# Redesigning a nanobody against CheD

The starting design is a 126-residue nanobody with no settled position on its target: the prediction cannot place it confidently. The target is chemotaxis protein CheD from an unclassified Halobaculum, possibly just one domain of it. All structures here are computed, and each change in binding reflects how a structure prediction model rates that variant's interface, not a measurement.

Target sequence: MVATDGAVLVTSGLGSCLGVALYHPTTGVGGLLHAMLPEAADRPGADEKFVVDGIDALVDALAAAGAPPDGLHAKVAGAAQMIEFDLGEDAGSVGERNVAAAEAALADRDIPLVDADTGGARGRSLRFETDTGTLHVSYAGGETIVL

Starting nanobody: QVQLVESGGGLVQAGGSLRLSCAASGRTFSKYNMGWFRQAQGKEREFVATITASGGTPYYTNSVKGRFTISRDDATNTVYLQMNSLKPEDTAIYYCAAGFFLLKDFLQNPRIYAYWGQGTQVTVSS

Folding the sequences together gives this model.
């Protein structure tokens, strides 16, 4: 979740889930969140399961690792809509809510969103290089883009 | 990773016009929403105008609507602010900013724009 200097963080299986990469450009400290739902709202689960609570926890962990909040930048990816299916409609609604929750939470903390790759109908896997802030997005089927 | 340089500021009589330019270099300009903010002496930086990356849709603060026009040229990586019918109240340092946001609710919030120019002074004399 959090890495110092030179680490590569990976996560896979992002359907309607949202990946949130936070990084501090000058220290090379960064972290990667894989969240499933917008916010806890009395639901049980670790903070990382939720976009809002997960971003809070990630910001705190990055500060403890030497990356103060004032210099953080964000990239997000995921939140696909799987709409050919019953799960697709629910997943699309969850994905849209995850994106909205993330953007609101980041704005509330004055963390600029630098790039994003959200929506669509394809699952994603992420590879985040914390020292450069580079986020690689791989789609089902093998296509890769860089944020 | 994006560098922004403003130009075109100066001294102008009330009722006059100026055209500000913002040259962008570095990463892909066309993906960013581009904005102009201004800061008068002793005041906080305030939103003036933003033009979106997708569709090139302009948004303005109420006090400049009908007088200012924001535009962008992605082929030259340049954003413009045409300022007509200038008033002494328009006197400020004008800043170009680049941001990426998915929701329109954040157009006016300077704290979500990731890249900023150094500013250009506009002075409108009465």
């Amino acid at each position: 979740m959090v890495a110092t200097d030179g680490a590569v963080l990976v996560t896979s299986g992002l359907g309607s889930c949202l990946g949130v990469a936070l990084y501090h450009p000058t220290t090379g400290v960064g972290g990667l969140l894989h969240a499933m739902l917008p916010e806890a709202a009395d639901r049980p689960g670790a903070d990382e399961k939720f976009v809002v609570d997960g971003i809070d926890a990630l910001v705190d962990a990055l500060a403890a690792a030497g990356a103060p909040p004032d210099g953080l930048h964000a990239k997000v990816a995921g939140a696909a809509q799987m709409i050919e299916f019953d799960l697709g409609e629910d997943a699309g609604s969850v994905g849209e809510r995850n994106v909205a929750a993330a953007e609101a939470a980041l704005a509330d903390r004055d963390i600029p969103l630098v790039d994003a790759d959200t929506g669509g109908a394809r699952g994603r896997s992420l590879r985040f290089e914390t020292d450069t802030g580079t986020l690689h997005v791989s789609y089902a089927g093998g296509e890769t883009i860089v944020l | 990773q994006v560098q922004l340089v403003e130009s075109g500021g100066g001294l102008v009589q009330a009722g006059g016009s100026l055209r500000l330019s913002c040259a962008a270099s570095g990463r892909t300009f066309s993906k960013y929403n581009m904005g102009w903010f201004r800061q008068a002496q002793g005041k906080e930086r305030e939103f003036v105008a933003t033009i979106t990356a997708s569709g090139g849709t302009p948004y303005y603060t109420n006090s400049v609507k009908g007088r200012f026009t924001i535009s962008r040229d992605d082929a030259t990586n340049t954003v413009y602010l045409q300022m007509n019918s200038l008033k002494p109240e328009d006197t400020a340092i004008y800043y170009c900013a680049a941001g990426f946001f998915l929701l329109k609710d954040f157009l006016q919030n300077p704290r979500i724009y990731a890249y900023w120019g150094q500013g250009t002074q506009v002075t409108v004399s009465s």

Numbering runs sequentially along each chain, without an antibody scheme. Target residues are marked as CheD's, and all others belong to the nanobody. Each mutant is built on and compared with the baseline, the best design so far.

## Y113E

With Y113E in CDR3, predicted binding is weaker. An aromatic ring gives way to a negative charge, but neither design docks reliably, so contacts cannot explain the loss. The baseline stays.

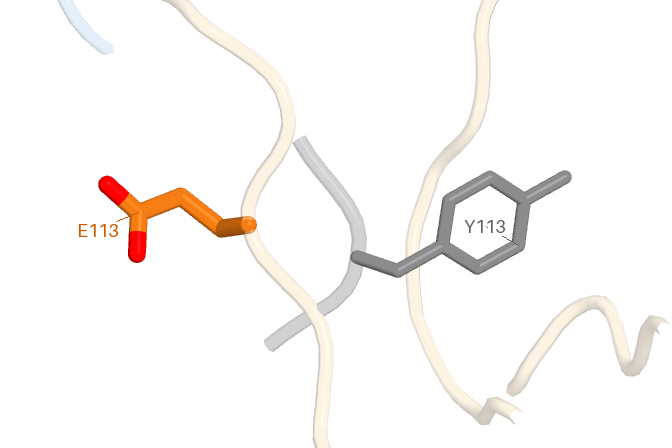
Y113E, with the old binder laid onto the new pose, the old side chain gray and the new one orange; no target residue (blue elsewhere) is close enough to draw. Here and below, any dashes link polar atoms that lie close in one sampled model; the text counts only contacts that most of the models share.

## F101M, L102V and L103W

The CDR3 mutant F101M, L102V, L103W comes out behind in the prediction. All three positions stay hydrophobic while changing shape. The pose remains uncertain and offers no explanation, and the changes are dropped.

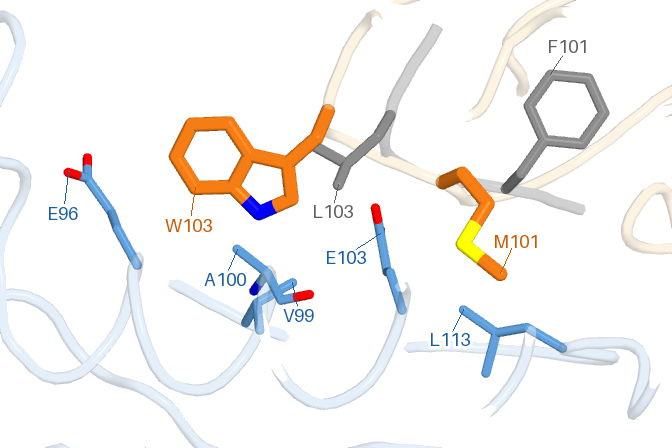
L103W and F101M, with CheD E96, V99, A100, E103 and L113.

## F100I and F106Y

Changing CDR3 by F100I and F106Y makes predicted binding stronger, and this mutant becomes the baseline. The nanobody now has a defined position. I100 lies against CheD L113, D115 and A116, where a loop runs into a strand. Y106 covers CheD's helical A104 and A107 and hydrogen-bonds to CheD D108. Tyrosine suits such a spot, offering a ring for the alanines and a hydroxyl for polar neighbors, though either change could be responsible.

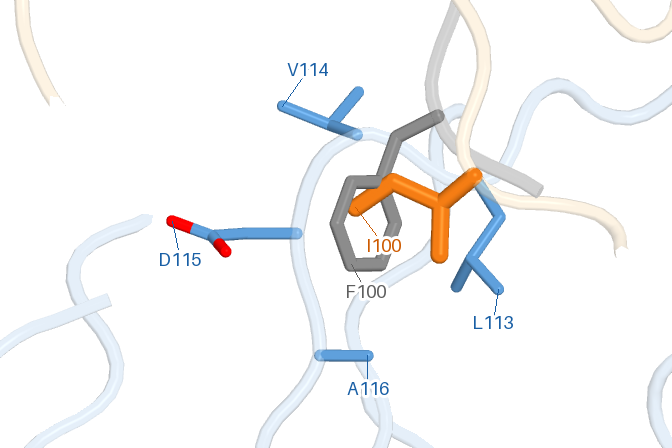
F100I, with CheD L113, V114, D115 and A116.

## Y106N and Y113I

Predicted binding is much weaker with Y106N and Y113I. Before, Y106 held CheD A104, A107 and D108, while Y113 only grazed CheD P112; now the pose is uncertain. Asparagine is probably too small and polar to cover the helix, but Y113 may also support CDR3. Both tyrosines stay.

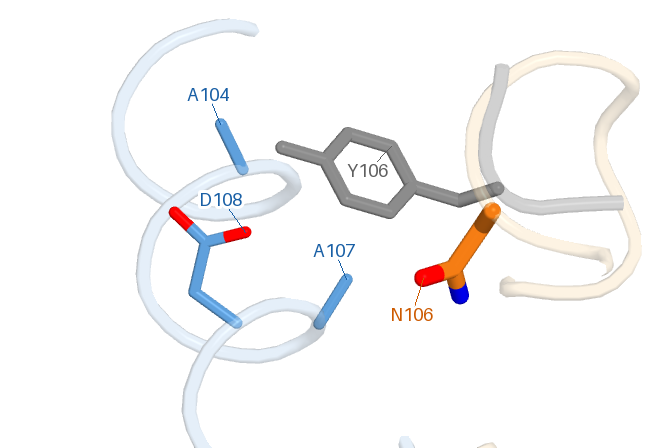
Y106N laid onto the earlier design's pose, with CheD A104, A107 and D108.

## I100V, F101K and Y115E

Together, I100V, F101K and Y115E come out far behind in the prediction. Valine shortens the side chain that rested on CheD L113, D115 and A116. Charges replace two rings that lightly brushed the target, F101 at CheD E103 and Y115 at CheD V114. The model can no longer place the nanobody, plausibly because so much nonpolar surface is gone. None of the changes is kept.

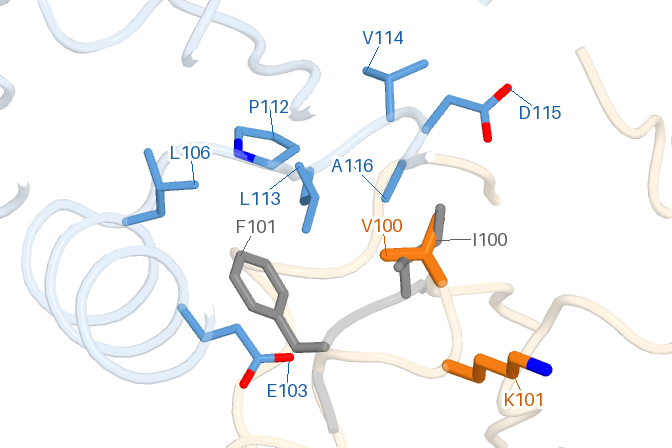
I100V and F101K, with CheD E103, L106 and P112 through A116.

## T28S and I112L

T28S in CDR1 and I112L in CDR3 give stronger predicted binding, and both are carried forward. Position 28 makes no lasting contact as either residue. L112 keeps isoleucine's contact with CheD A107 and also reaches CheD D110, perhaps because leucine branches farther from the backbone.

The surrounding contacts shift too. L102 gains CheD V99 and L113, and the L103 backbone hydrogen-bonds to CheD E103. L103 and Y106 leave CheD A104, and Y106 loses its bond to CheD D108, so that bond appears dispensable.

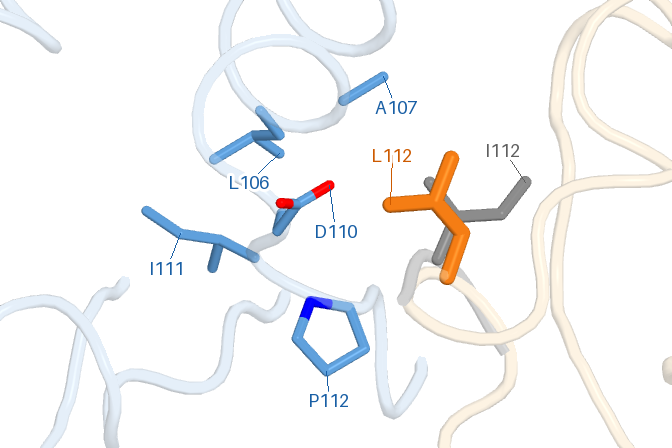
I112L, with CheD L106, A107, D110, I111 and P112.

## L103G

The single change L103G leaves predicted binding much weaker. Leucine sat against CheD A100 and E103, with a backbone hydrogen bond to the latter; with glycine, no reliable pose emerges. This baseline seems to depend on the side chain, for packing or for restraining the loop, and L103 stays.

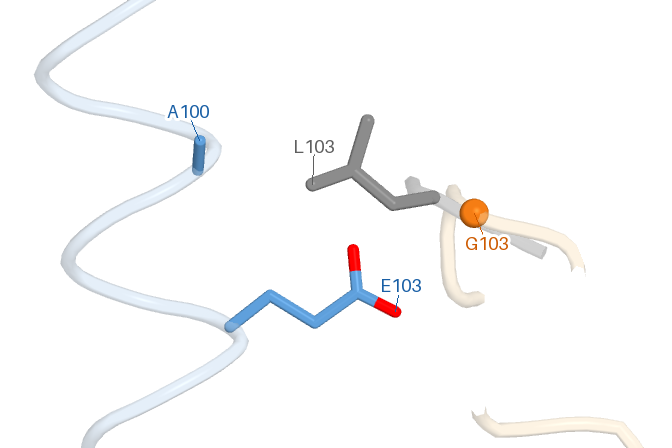
L103G laid onto the earlier design's pose, with CheD A100 and E103.

## Y115R

Y115R falls far behind in the prediction. In this baseline the tyrosine rests on CheD V114, a hydrophobic strand residue, and with arginine the docking becomes uncertain. A flexible, charged chain is probably a poor substitute for a flat ring here, consistent with the mutant containing Y115E. The tyrosine is retained.

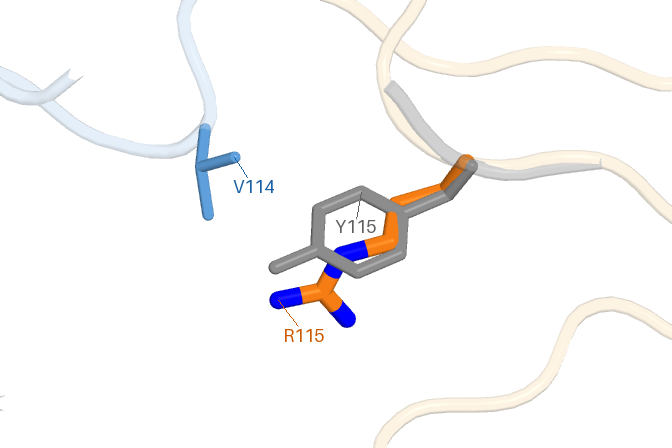
Y115R laid onto the earlier design's pose, with CheD V114.

## Y106H and N109Q

With Y106H and N109Q, predicted binding is weaker. Histidine preserves tyrosine's packing on CheD E103 and A107 and even adds a hydrogen bond to CheD E103. However, Q109 loses asparagine's faint contact with CheD D110, and L112 also slips off that residue. Loosening at this CheD loop may outweigh the new bond. The baseline is unchanged.

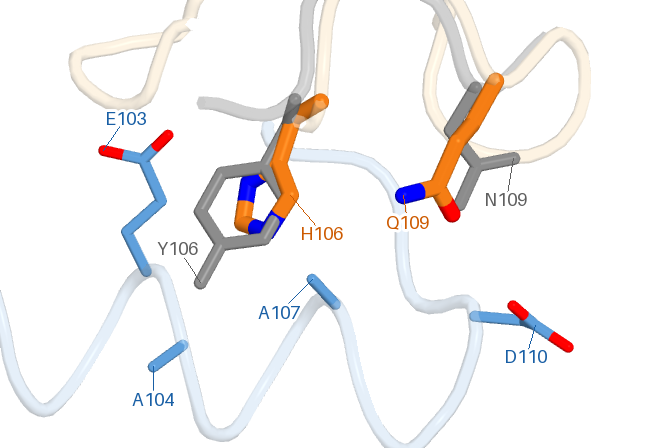
Y106H and N109Q, with CheD E103, A104, A107 and D110.

## Y32W

Y32W, in CDR1, comes out ahead in the prediction and becomes the baseline. Tyrosine hydrogen-bonded to the backbone of CheD V114, whereas tryptophan packs against that residue, and I100 now does so too. This lone change suggests that broad nonpolar cover is worth more here than the hydrogen bond.

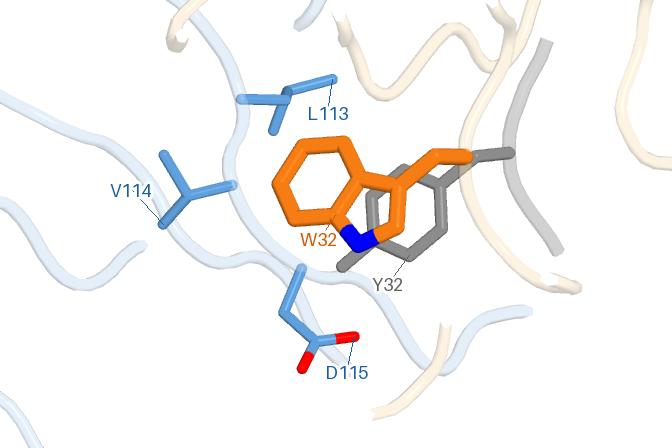
Y32W, with CheD L113, V114 and D115.

## K31R, N33D and L103F

Predicted binding is stronger for K31R, N33D and L103F, and all three are adopted. In CDR1, R31 keeps lysine's salt bridge to CheD D115, and position 33 has no persistent contact before or after. F103 retains leucine's packing on CheD A100 and E103 and its backbone bond, while extending to CheD V99. The larger ring may help, but its share cannot be separated from the others'.

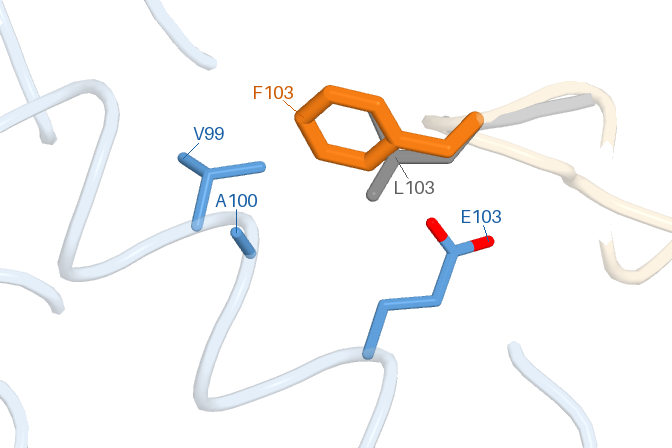
L103F, with CheD V99, A100 and E103.

## T57S and F103G

T57S in CDR2, combined with F103G, leaves predicted binding about the same. Position 57 has no regular target contact either way. G103 gives up the packing on CheD V99, A100 and E103 but keeps the backbone bond to CheD E103. Glycine was very costly here earlier, so the changes adopted since may let the interface hold without this side chain. The baseline stands.

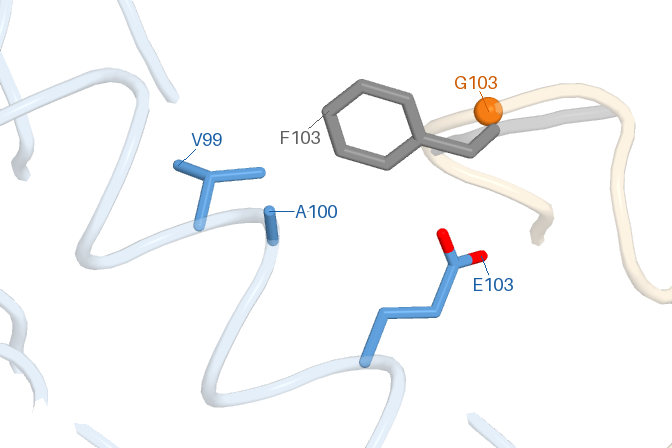
F103G in the mutant with T57S, beside CheD V99, A100 and E103.

## R27H, T57S and F103G

The mutant R27H, T57S, F103G comes out level in the prediction. In CDR1, H27 loses arginine's glancing contact with CheD L147, and S57 again makes no stable contact. G103 keeps only its backbone bond, while Y106 regains CheD A104. Neither R27 nor the F103 ring looks essential, but with no gain the changes are set aside.

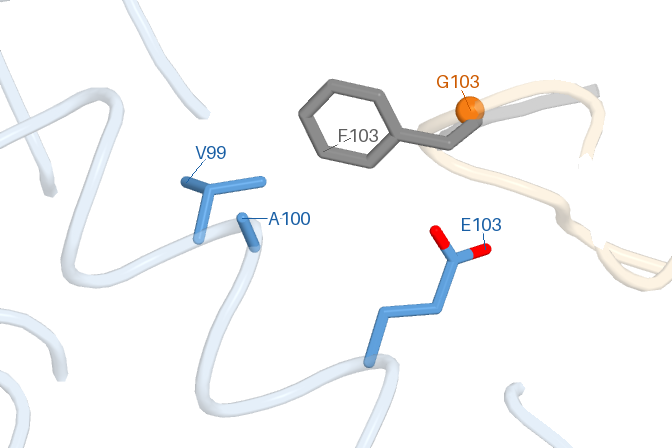
F103G in the mutant with R27H and T57S, beside CheD V99, A100 and E103.

## R27K and I100F

Predicted binding is essentially unchanged by R27K and I100F. K27 drops the marginal contact with CheD L147. F100 packs on CheD L113, V114 and D115 as isoleucine did and adds CheD A116, but loses a backbone-to-backbone hydrogen bond with CheD L113. L102 trades CheD V99 for CheD A116. These exchanges apparently cancel, so the original phenylalanine is tolerated in this setting. The baseline keeps R27 and I100.

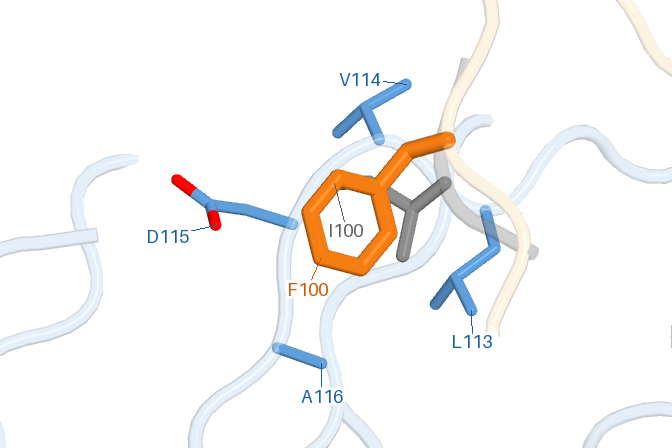
I100F, with CheD L113, V114, D115 and A116.

## R31T and R111G

R31T and R111G come out behind in the prediction and are discarded. T31 loses the salt bridge to CheD D115. In CDR3, R111 packed against CheD D110 and formed a salt bridge with it, whereas glycine only skims CheD D110 and P112. R27 takes over the bridge to CheD D115 and bonds to the CheD V114 backbone, and N109 hydrogen-bonds to CheD D110. These replacements seem insufficient to offset the two lost arginines.

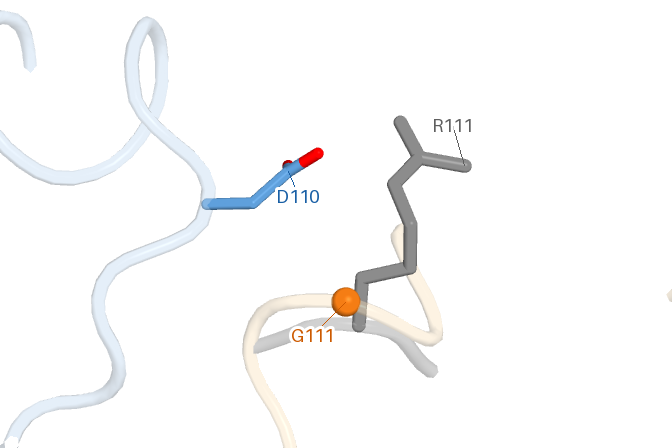
R111G, with CheD D110.

## What CheD asks of a binder

The best design carries T28S, K31R, Y32W, N33D, F100I, L103F, F106Y and I112L. It has a confidently modelled interface and much stronger predicted binding than the start.

Final nanobody: QVQLVESGGGLVQAGGSLRLSCAASGRSFSRWDMGWFRQAQGKEREFVATITASGGTPYYTNSVKGRFTISRDDATNTVYLQMNSLKPEDTAIYYCAAGIFLFKDYLQNPRLYAYWGQGTQVTVSS

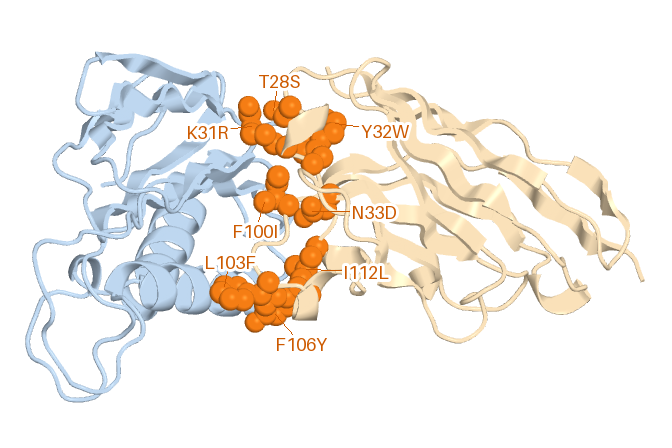
The whole final complex, with CheD pale blue, the nanobody pale orange and side chains that differ from the start as orange spheres.

The predictions favor a largely hydrophobic CDR3 spanning a CheD helix and the neighboring loop and strand. Along the helix, L102 and F103 cover CheD V99 and make backbone bonds to CheD E103, while Y106 and L112 meet CheD A107. Along the loop and strand, I100 lies on CheD L113 through D115, A114 on CheD P112, and Y115 on CheD H73 and V114. Isoleucine or phenylalanine serves at 100, tryptophan is preferred to tyrosine at 32, and tyrosine is the best-supported choice at 106 and 115.

The predictions also favor positive charges facing CheD D115 and D110, supplied by R31 and R111. They argue against removing both arginines, placing a charge at 115, or giving up packing merely to add a hydrogen bond. Glycine at 103 is a risk, tolerated only once the rest of the design had improved.